Side-chain swaps in a nanobody against a chloroplast methyltransferase

The starting design is a 120-residue nanobody (VHH) that rests all three of its CDR loops on a patch of strands and an acidic loop in its target, the chloroplastic 2-phytyl-1,4-beta-naphthoquinone methyltransferase of flowering plants. Every structure and binding outcome here is a computer prediction, and none has been measured.

Target sequence: MAALLGIVSPVTFTGKHPVNSRSRRRTVVKCSNERRILFNRIAPVYDNLNDLLSLGQHRIWKNMAVSWSGAKKGDYVLDLCCGSGDLAFLLSEKVGSTGKVMGLDFSSEQLAVAATRQSLKARSCYKCIEWIEGDAIDLPFDDCEFDAVTMGYGLRNVVDRLRAMKEMYRVLKPGSRVSILDFNKSNQSVTTFMQGWMIDNVVVPVATVYDLAKEYEYLKYSINGYLTGEELETLALEAGFSSACHYEISGGFMGNLVAMR

Starting nanobody: EVQLVESGGGLVQPGGSLTLSCAASGFTLSYRAMAWYRQAPGKKRELVAGIRIFGRTYYDDSVKGRFTISRDNAKNSVYLQMNSLRAEDTAVYYCARARRRNGEWIVDVWGQGTLVTVSS

The two are predicted to dock like this:
């Protein structure tokens, strides 16, 4: 569940930055210096906490999202909202040293972490990743450039989701897929109750021990403001994708949207 | 500040060759499509050649086989090798940062231009 919030880093979700005039139009949730300092203090235990709270599932979900993207050896792929690089590293293993991975995030701080993590990896496939500061609603890439696009835990936090979906559609080659992993907003009352119960009675109490309760309360709030799987499928079709399927994972706690151009 | 600075223009005889260079600053070239445009006196600015981020190139029919666009991402530079130059190639040549959308090249940053004159 900790990995489920993206507490991985002190990430601004969307926002204004003084060096980018277009950032004035983005909604910004800036991470405070206190949260960044606190995150750095707990970073050594972070992966273990995420594994414990998700029962080891977060790594499986990321691998499933990568597999559903259709990325294969030699492909040129894009990871949107890449953060500190988890999906991008998995993609680089899939596409290999003959492929290319572009990881895009609006947070230069997250990309610096990703670049540092990359520099510590020995395999040649990781050298084929490039980190790019940018906005998912206005991608700097040409039409039909990528063999696959992924987004992990990003779409829930995007204000203009249709525009982001249109940009993903635009940069994909025809016949290629997007794979979007995020928390699921279920329209089934049992699933919603169990998800809420798990967050309230397991995730928040554990996170409170690590002074992260506010970050996990935000998770619950952001899921309520997200789209159901059916609404996500409709959104993808509206953006121009020829087909869209939403797959529920882990009893409906997570969802992965796969859409084909 | 995003800037594109062209160089290498000049006077050349018909049939000659010339290499234009474009140095980019204020952004990373490696994930941007780039293009060369030209504007002859009394004519509209027209696309000459373009290069996408993974190296695919496009050429106007009037220059195919004579001109070659290339990029050097390590030097943050784009080049236009012009061979077998003709009098009608006389123009101001502009480097441009662009995106290819809906079969068109959409420019968001222009260079100041460099003059190429082809005459005997």
């Amino acid at each position: 569940m900790a990995a489920l919030l993206g507490i991985v880093s002190p990430v601004t979700f969307t926002g204004k930055h003084p060096v980018n005039s277009r950032s004035r139009r983005r909604t910004v949730v800036k991470c405070s210096n206190e949260r960044r300092i606190l995150f750095n203090r707990i970073a050594p235990v972070y992966d273990n906490l995420n594994d414990l709270l998700s029962l080891g599932q977060h790594r499986i979900w990321k691998n499933m999202a990568v597999s559903w993207s259709g990325a294969k050896k030699g492909d040129y792929v894009l990871d949107l909202c890449c953060g500190s690089g988890d999906l991008a590293f998995l993609l680089s293993e899939k596409v290999g040293s003959t492929g290319k991975v572009m990881g895009l995030d609006f947070s230069s701080e997250q990309l610096a972490v990703a670049a540092t993590r990359q520099s510590l990896k020995a395999r040649s496939c990781y050298k084929c990743i490039e980190w790019i500061e940018g906005d998912a609603i206005d991608l700097p890439f040409d039409d039909c450039e990528f063999d696959a696009v992924t987004m992990g835990y990003g779409l829930r936090n995007v204000v203009d989701r249709l525009r982001a979906m249109k940009e993903m559609y635009r940069v994909l080659k025809p016949g290629s897929r997007v794979s979007i992993l995020d928390f699921n907003k279920s329209n089934q009352s049992v699933t919603t109750f169990m998800q809420g119960w798990m967050i309230d009675n397991v995730v928040v109490p554990v996170a409170t021990v690590y002074d992260l309760a506010k970050e996990y309360e935000y998770l619950k709030y952001s899921i309520n403001g997200y789209l159901t799987g059916e609404e996500l499928e409709t959104l993808a079709l509206e953006a121009g994708f020829s087909s869209a399927c939403h797959y529920e994972i882990s009893g409906g706690f997570m969802g992965n949207l796969v859409a084909m151009r | 500040e995003v800037q594109l600075v062209e160089s290498g223009g000049g006077l050349v005889q018909p049939g000659g060759s010339l290499t234009l260079s474009c140095a980019a600053s204020g952004f990373t070239l490696s994930y941007r499509a780039m293009a060369w445009y030209r504007q002859a006196p009394g004519k509209k600015r027209e696309l000459v050649a373009g290069i996408r981020i993974f190296g695919r190139t496009y050429y106007d029919d009037s220059v195919k086989g004579r001109f070659t666009i290339s990029r050097d991402n390590a030097k943050n530079s784009v080049y236009l090798q012009m061979n077998s130059l003709r009098a009608e190639d006389t123009a101001v040549y502009y480097c441009a940062r662009a995106r290819r959308r809906n079969g068109e090249w959409i420019v968001d940053v222009w260079g100041q231009g460099t003059l190429v004159t082809v005459s005997s």

Numbering runs sequentially along each chain and follows no antibody scheme. In CDR1, S30 hydrogen-bonds to target E130, and Y31 lies against target I132 and P140. In CDR2, R52 forms salt bridges with target D142 and E145, I53 touches target F141 and E145, and F54 nestles among target Y76, K100, M102, E145 and F146. In CDR3, R99 pairs with target D138 and R101 with target E167, while the backbone hydrogen-bonds to target D142 and D143. This design is the current lead, and each mutant is built on and compared with whichever design holds that place.

If the binder is given T28->Y, it is predicted to bind the target worse. This CDR1 threonine only grazes target E130, and the tyrosine cannot be placed reliably, so the contacts do not explain the loss. T28 stays.

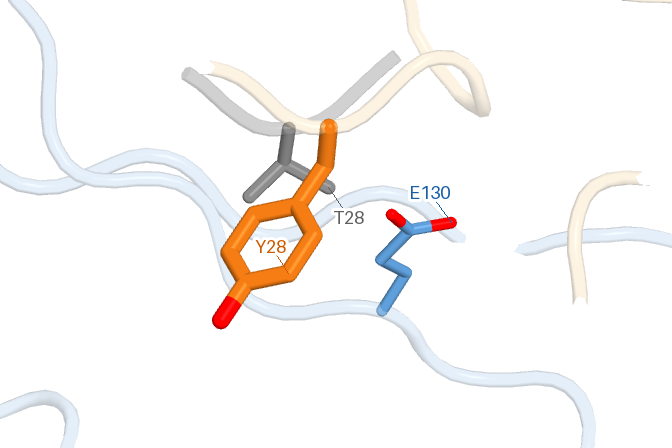
T28->Y beside target E130, with the old side chain gray, the new one orange and the target blue. Here and below, any dashes link polar atoms that lie close in one sampled model; the text counts only contacts that most of the models share.

Introduced into this binder, F54->Y is a predicted setback. The phenylalanine sits in a largely nonpolar pocket, against target Y76, M102 and F146, whereas the tyrosine's position is uncertain. The only addition is a hydroxyl, which suggests that the pocket has little room or no suitable partner for it. The swap is dropped.

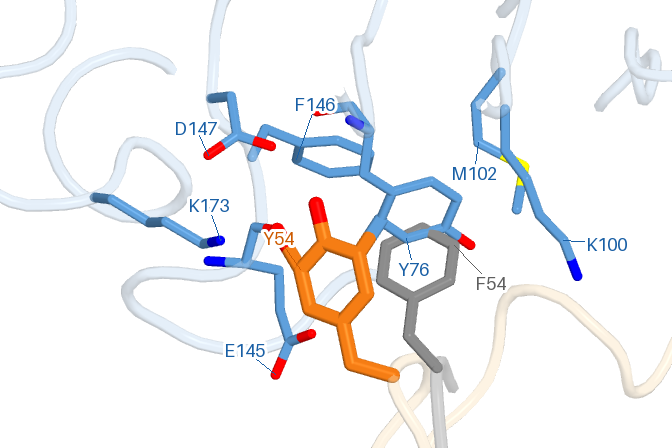
F54->Y among target Y76, K100, M102, E145 and F146.

The S30->Y mutant is modelled as a worse binder than the current lead. Serine hydrogen-bonds to target E130, and no dependable arrangement emerges for tyrosine. A short polar side chain probably fits this spot better than a bulky ring, and S30 remains.

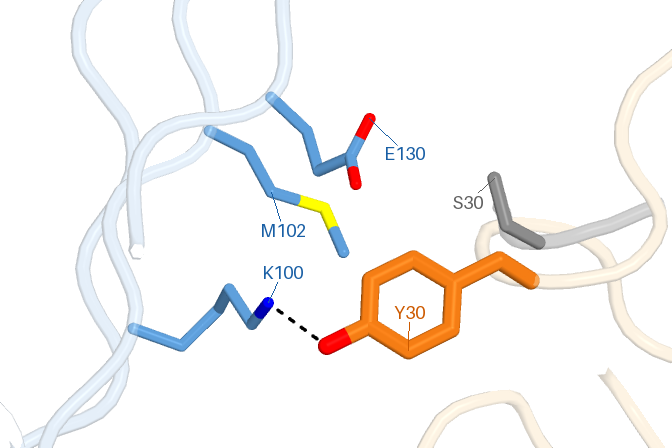
S30->Y near target K100, M102 and E130.

For the binder's R100->K mutant, predicted affinity holds steady. Both residues lie against target D142 and bond to target D142 and D143 through the backbone, which may be why the exchange matters little. Binder I53 loses its contact with target E145, and the current lead is unchanged.

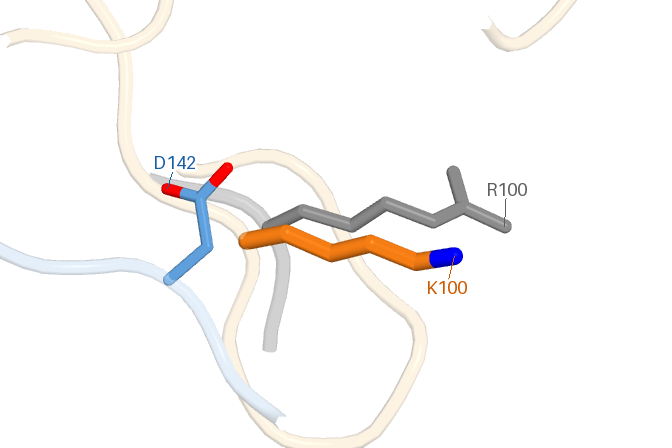
Binder R100->K next to target D142.

Given A33->Y and F54->R together, the binder is expected to bind far worse. A33 in CDR1 only brushes target D142, F54 fills its pocket, and neither replacement can be positioned with confidence. Putting a charge into a mostly nonpolar site beside target K100 is plausibly costly, but the extra bulk at binder position 33 may share the blame. Neither swap is kept.

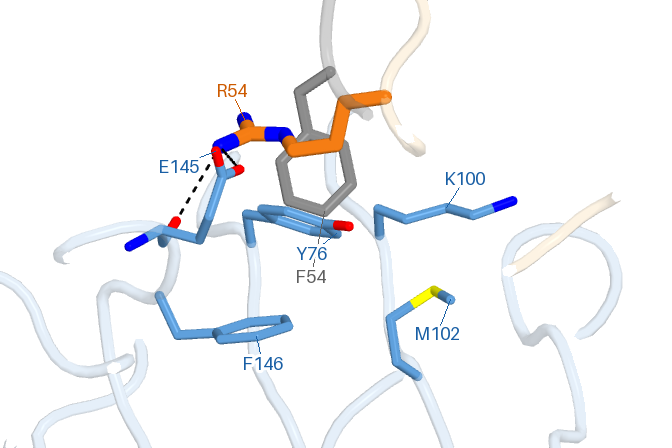
F54->R among target Y76, K100, M102, E145 and F146.

In this binder, F54->L is an expected setback for binding. Leucine is still hydrophobic, yet it has no well-defined place where the ring met target Y76, M102 and F146. The pocket seems to need the size and flat shape of phenylalanine as well as its greasiness, so F54 stays.

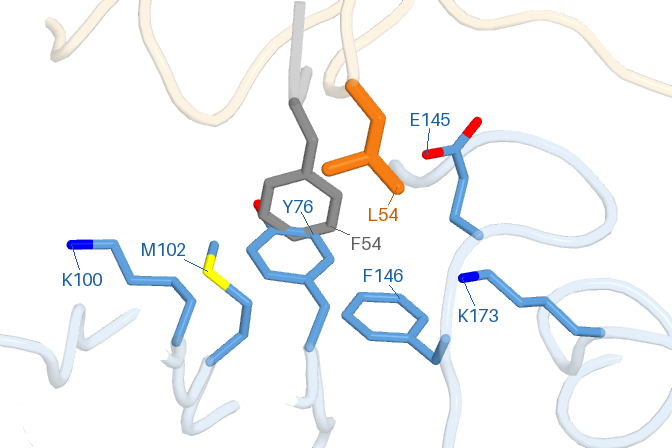
F54->L with target Y76, K100, M102, E145 and F146.

Against this target, the R101->K mutant is computed to be a better binder than the current lead. Arginine pairs with target E167 and touches target D143 and R170. Lysine pairs with target D138 instead, though it remains against the like-charged target R170, and binder G103 gains a backbone hydrogen bond to target D143. The smaller side chain may let CDR3 settle more closely on the acidic loop. The swap is carried forward.

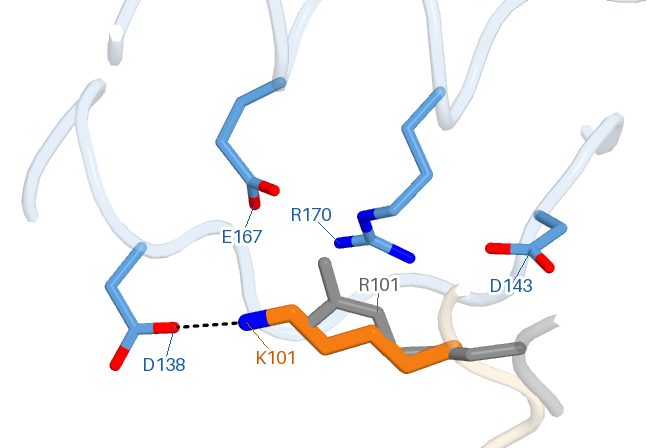
R101->K amid target D138, D143, E167 and R170.

For the binder's R100->K mutant, now made alongside K101, predicted affinity improves. The backbone bonds to target D142 and D143 persist, and lysine rests against target D142, which arginine no longer does in this background. That regained contact may explain why a previously neutral swap helps: the value of a residue can depend on its neighbours. This mutant becomes the current lead.

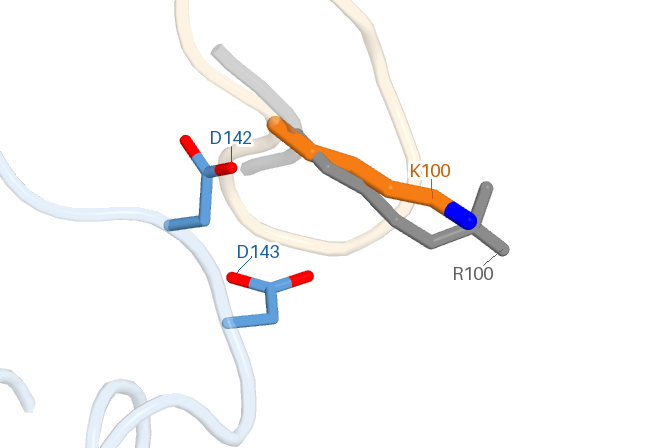
Binder R100->K beside target D142 and D143.

If the binder receives F54->T and R56->G, it is predicted to bind worse. Threonine touches target Y76 and hydrogen-bonds to target E145, but gives up target K100, M102 and F146. Glycine removes the salt bridge that binder R56 now makes with target E145, along with a possible repulsion from target K173, and binder R52 stops leaning on target E145. Either swap could be responsible, and both are discarded.

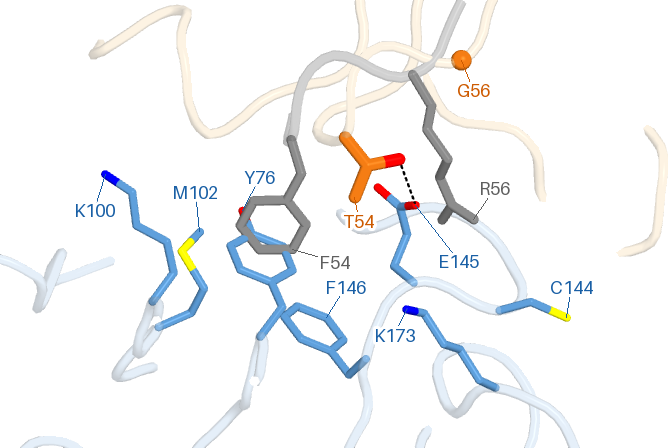
F54->T and R56->G near target Y76, M102, E145, F146 and K173.

Introduced together, Y31->T and R52->S are a predicted improvement. Threonine keeps the tyrosine's contact with target I132 but not the one with target M102. Serine gives up the salt bridges to target D142 and E145 and the bond to the target D143 backbone, and hardly reaches the surface. Meanwhile, binder I53 gains contact with target M102, and binder R99 with target F141. Smaller side chains may let their neighbours pack better, though this mutant alone cannot divide the credit. Both swaps join the current lead.

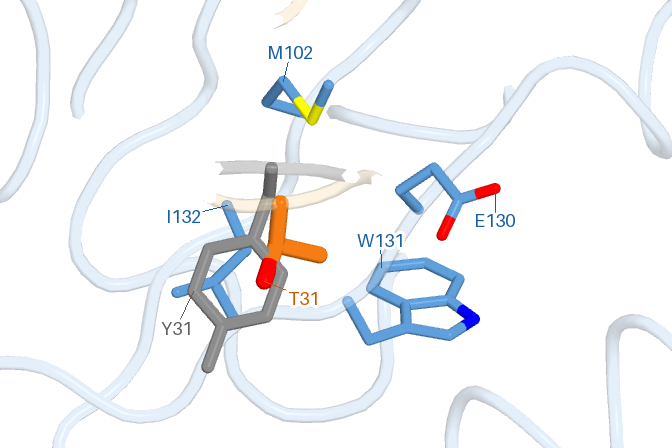
Y31->T near target M102, E130, W131 and I132.

The R32->Y mutant is predicted to be a worse binder than the current lead. This CDR1 arginine lies against target P140, while tyrosine makes no lasting contact with the target. The lost packing is the likely cost, and R32 is retained.

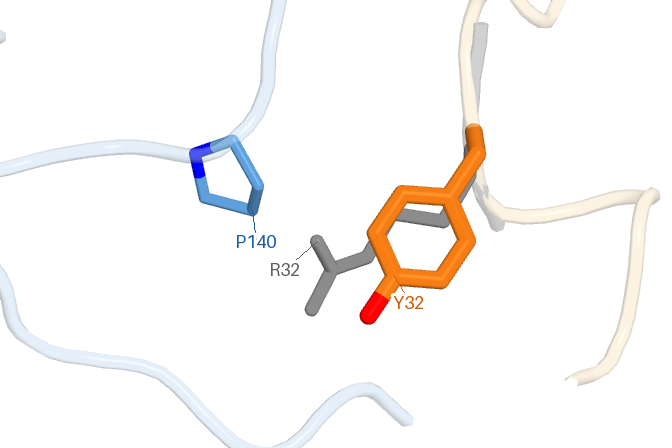
R32->Y beside target P140.

For the binder's K100->R mutant, computed affinity holds steady. Arginine keeps the existing contacts and adds a salt bridge to target D143 and a backbone hydrogen bond to target R170, while binder R56 gains a bond to the target D143 backbone. These extra contacts bring no clear benefit, so lysine stays.

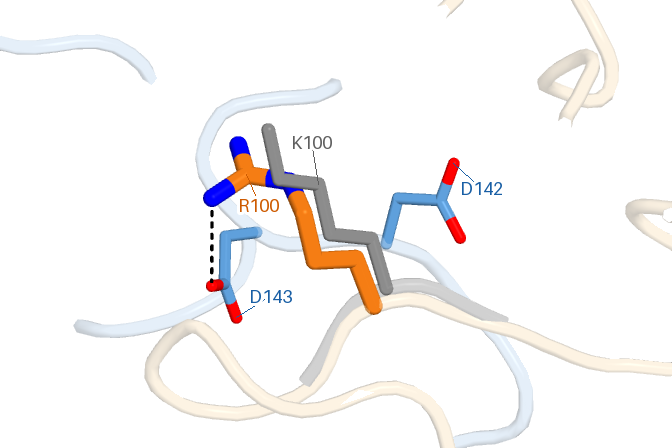
Binder K100->R with target D142 and D143.

With T31->Y and R99->I, the binder is expected to bind worse. Either residue at binder position 31 touches target I132. Isoleucine keeps contact with target P140, but loses the salt bridge to target D138, the hydrogen bond to the target L139 backbone and the contact with target F141. Binder R32 also leaves target P140, and binder K101 comes near the positive charge of target R170. The losses at position 99 look the likelier cause, but the swaps are not separated, and neither is kept.

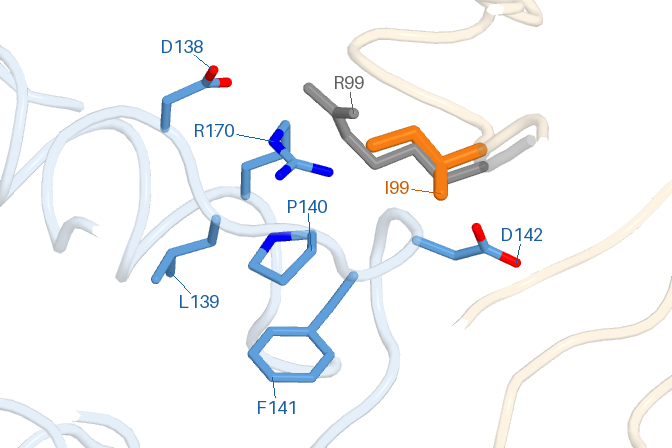
R99->I near target D138, L139, P140, F141 and R170.

Introduced into this binder, R99->K is a neutral change for predicted binding. Lysine loses target F141 but preserves the salt bridge to target D138, the bond to the target L139 backbone and the contact with target P140. It also remains close to target R170, so it seems to share most of arginine's benefits and its likely repulsion. The current lead stands.

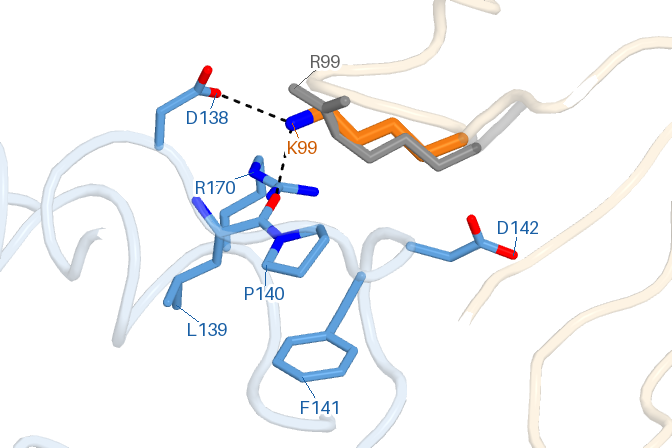
R99->K with target D138, L139, P140, F141 and R170.

The binder's K100->E mutant is expected to bind about as well as the current lead. Glutamate keeps the backbone bonds to target D142 and D143, adds one to target R170, and lies against target D143 despite their shared charge. Tolerance of a charge reversal suggests that this position works mainly through its backbone. The swap is not taken up.

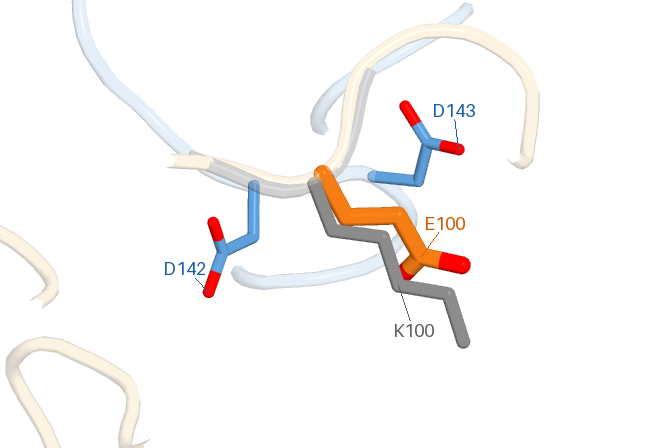
Binder K100->E next to target D142 and D143.

For the R99->H mutant, modelled affinity improves. Histidine keeps the hydrogen bond to the target L139 backbone and lies against target P140 and F141. It forfeits the salt bridge to target D138 but, being mostly uncharged, no longer sets a positive charge beside target R170. That relief may outweigh the loss, helped by new contacts from binder R32 to target I132 and from binder I53 to target F146. H99 is carried forward.

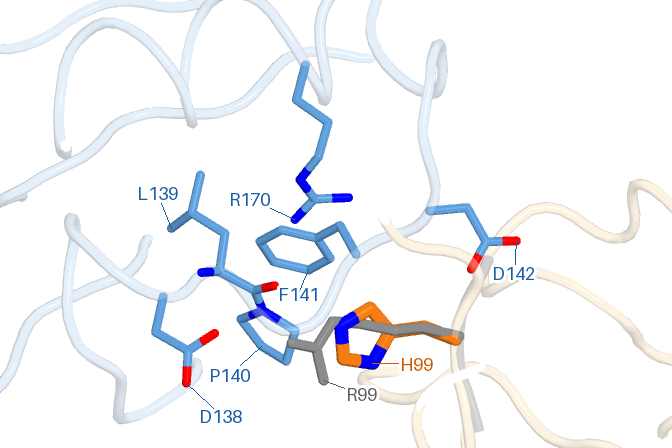
R99->H amid target D138, L139, P140, F141 and R170.

If the binder is given S52->R, it is predicted to bind worse. Serine by now hydrogen-bonds to target E145. Arginine restores the salt bridges to target D142 and E145 and the bond to the target D143 backbone, but binder I53 loses target F146 and binder R56 loses its bond to the target C144 backbone. This single swap supports serine in its own right, perhaps because arginine's bulk holds its neighbours off the surface. S52 stays.

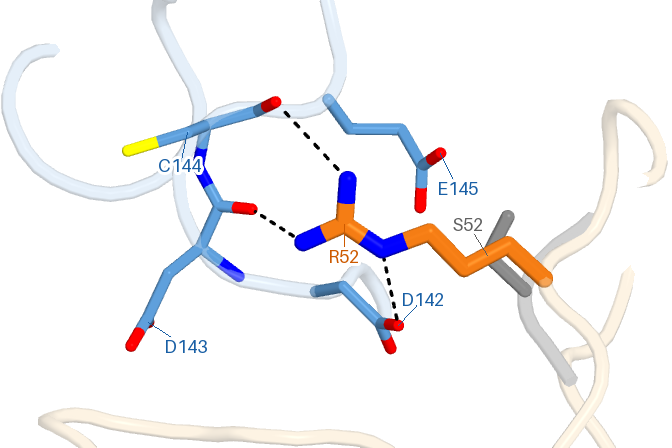
S52->R beside target D142, D143, C144 and E145.

The best-ranked design of the series carries Y31->T, R52->S, R99->H, R100->K and R101->K. It is predicted to bind far better than the start, and its interface is modelled with confidence.

Final nanobody: EVQLVESGGGLVQPGGSLTLSCAASGFTLSTRAMAWYRQAPGKKRELVAGISIFGRTYYDDSVKGRFTISRDNAKNSVYLQMNSLRAEDTAVYYCARAHKKNGEWIVDVWGQGTLVTVSS

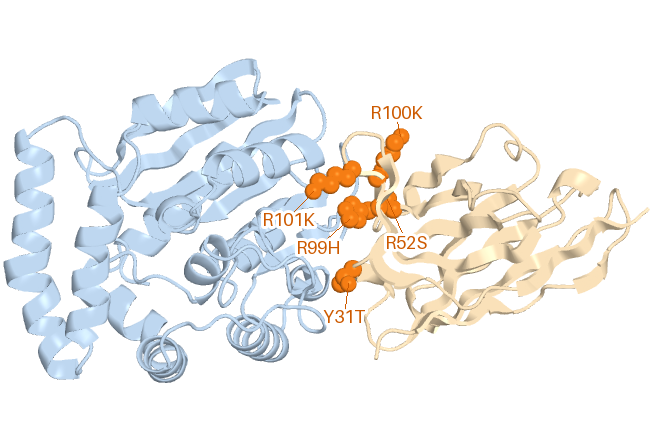
The final complex, with the target pale blue, the binder pale orange and the side chains that differ from the start as orange spheres.

The predictions favor a binder with a hydrophobic anchor in CDR2: phenylalanine at 54 among target Y76, M102 and F146, with I53 beside it on target M102, F141 and F146. Even the conservative tyrosine and leucine fall short at 54. Around this anchor the predictions favor small polar residues, with binder S30 and S52 bonding to target E130 and E145 respectively, while binder T31 and R32 cover target I132 and P140. The separate worth of T31 is untested, and tyrosine at binder position 28, 30 or 32 is best avoided.

In CDR3, the predictions favor histidine at 99, which reaches the target L139 backbone without bringing a full charge to target R170, and lysine at 101, which pairs with target D138 and E167 in the final model. Binder positions 100, 102 and 103 hold the acidic loop through their backbones, and the side chain at 100 is fairly free to vary. Although that loop invites arginine, the modelled designs do better without it at 52, 99 and 101, so a salt bridge seems worth having only when the surrounding residues still fit.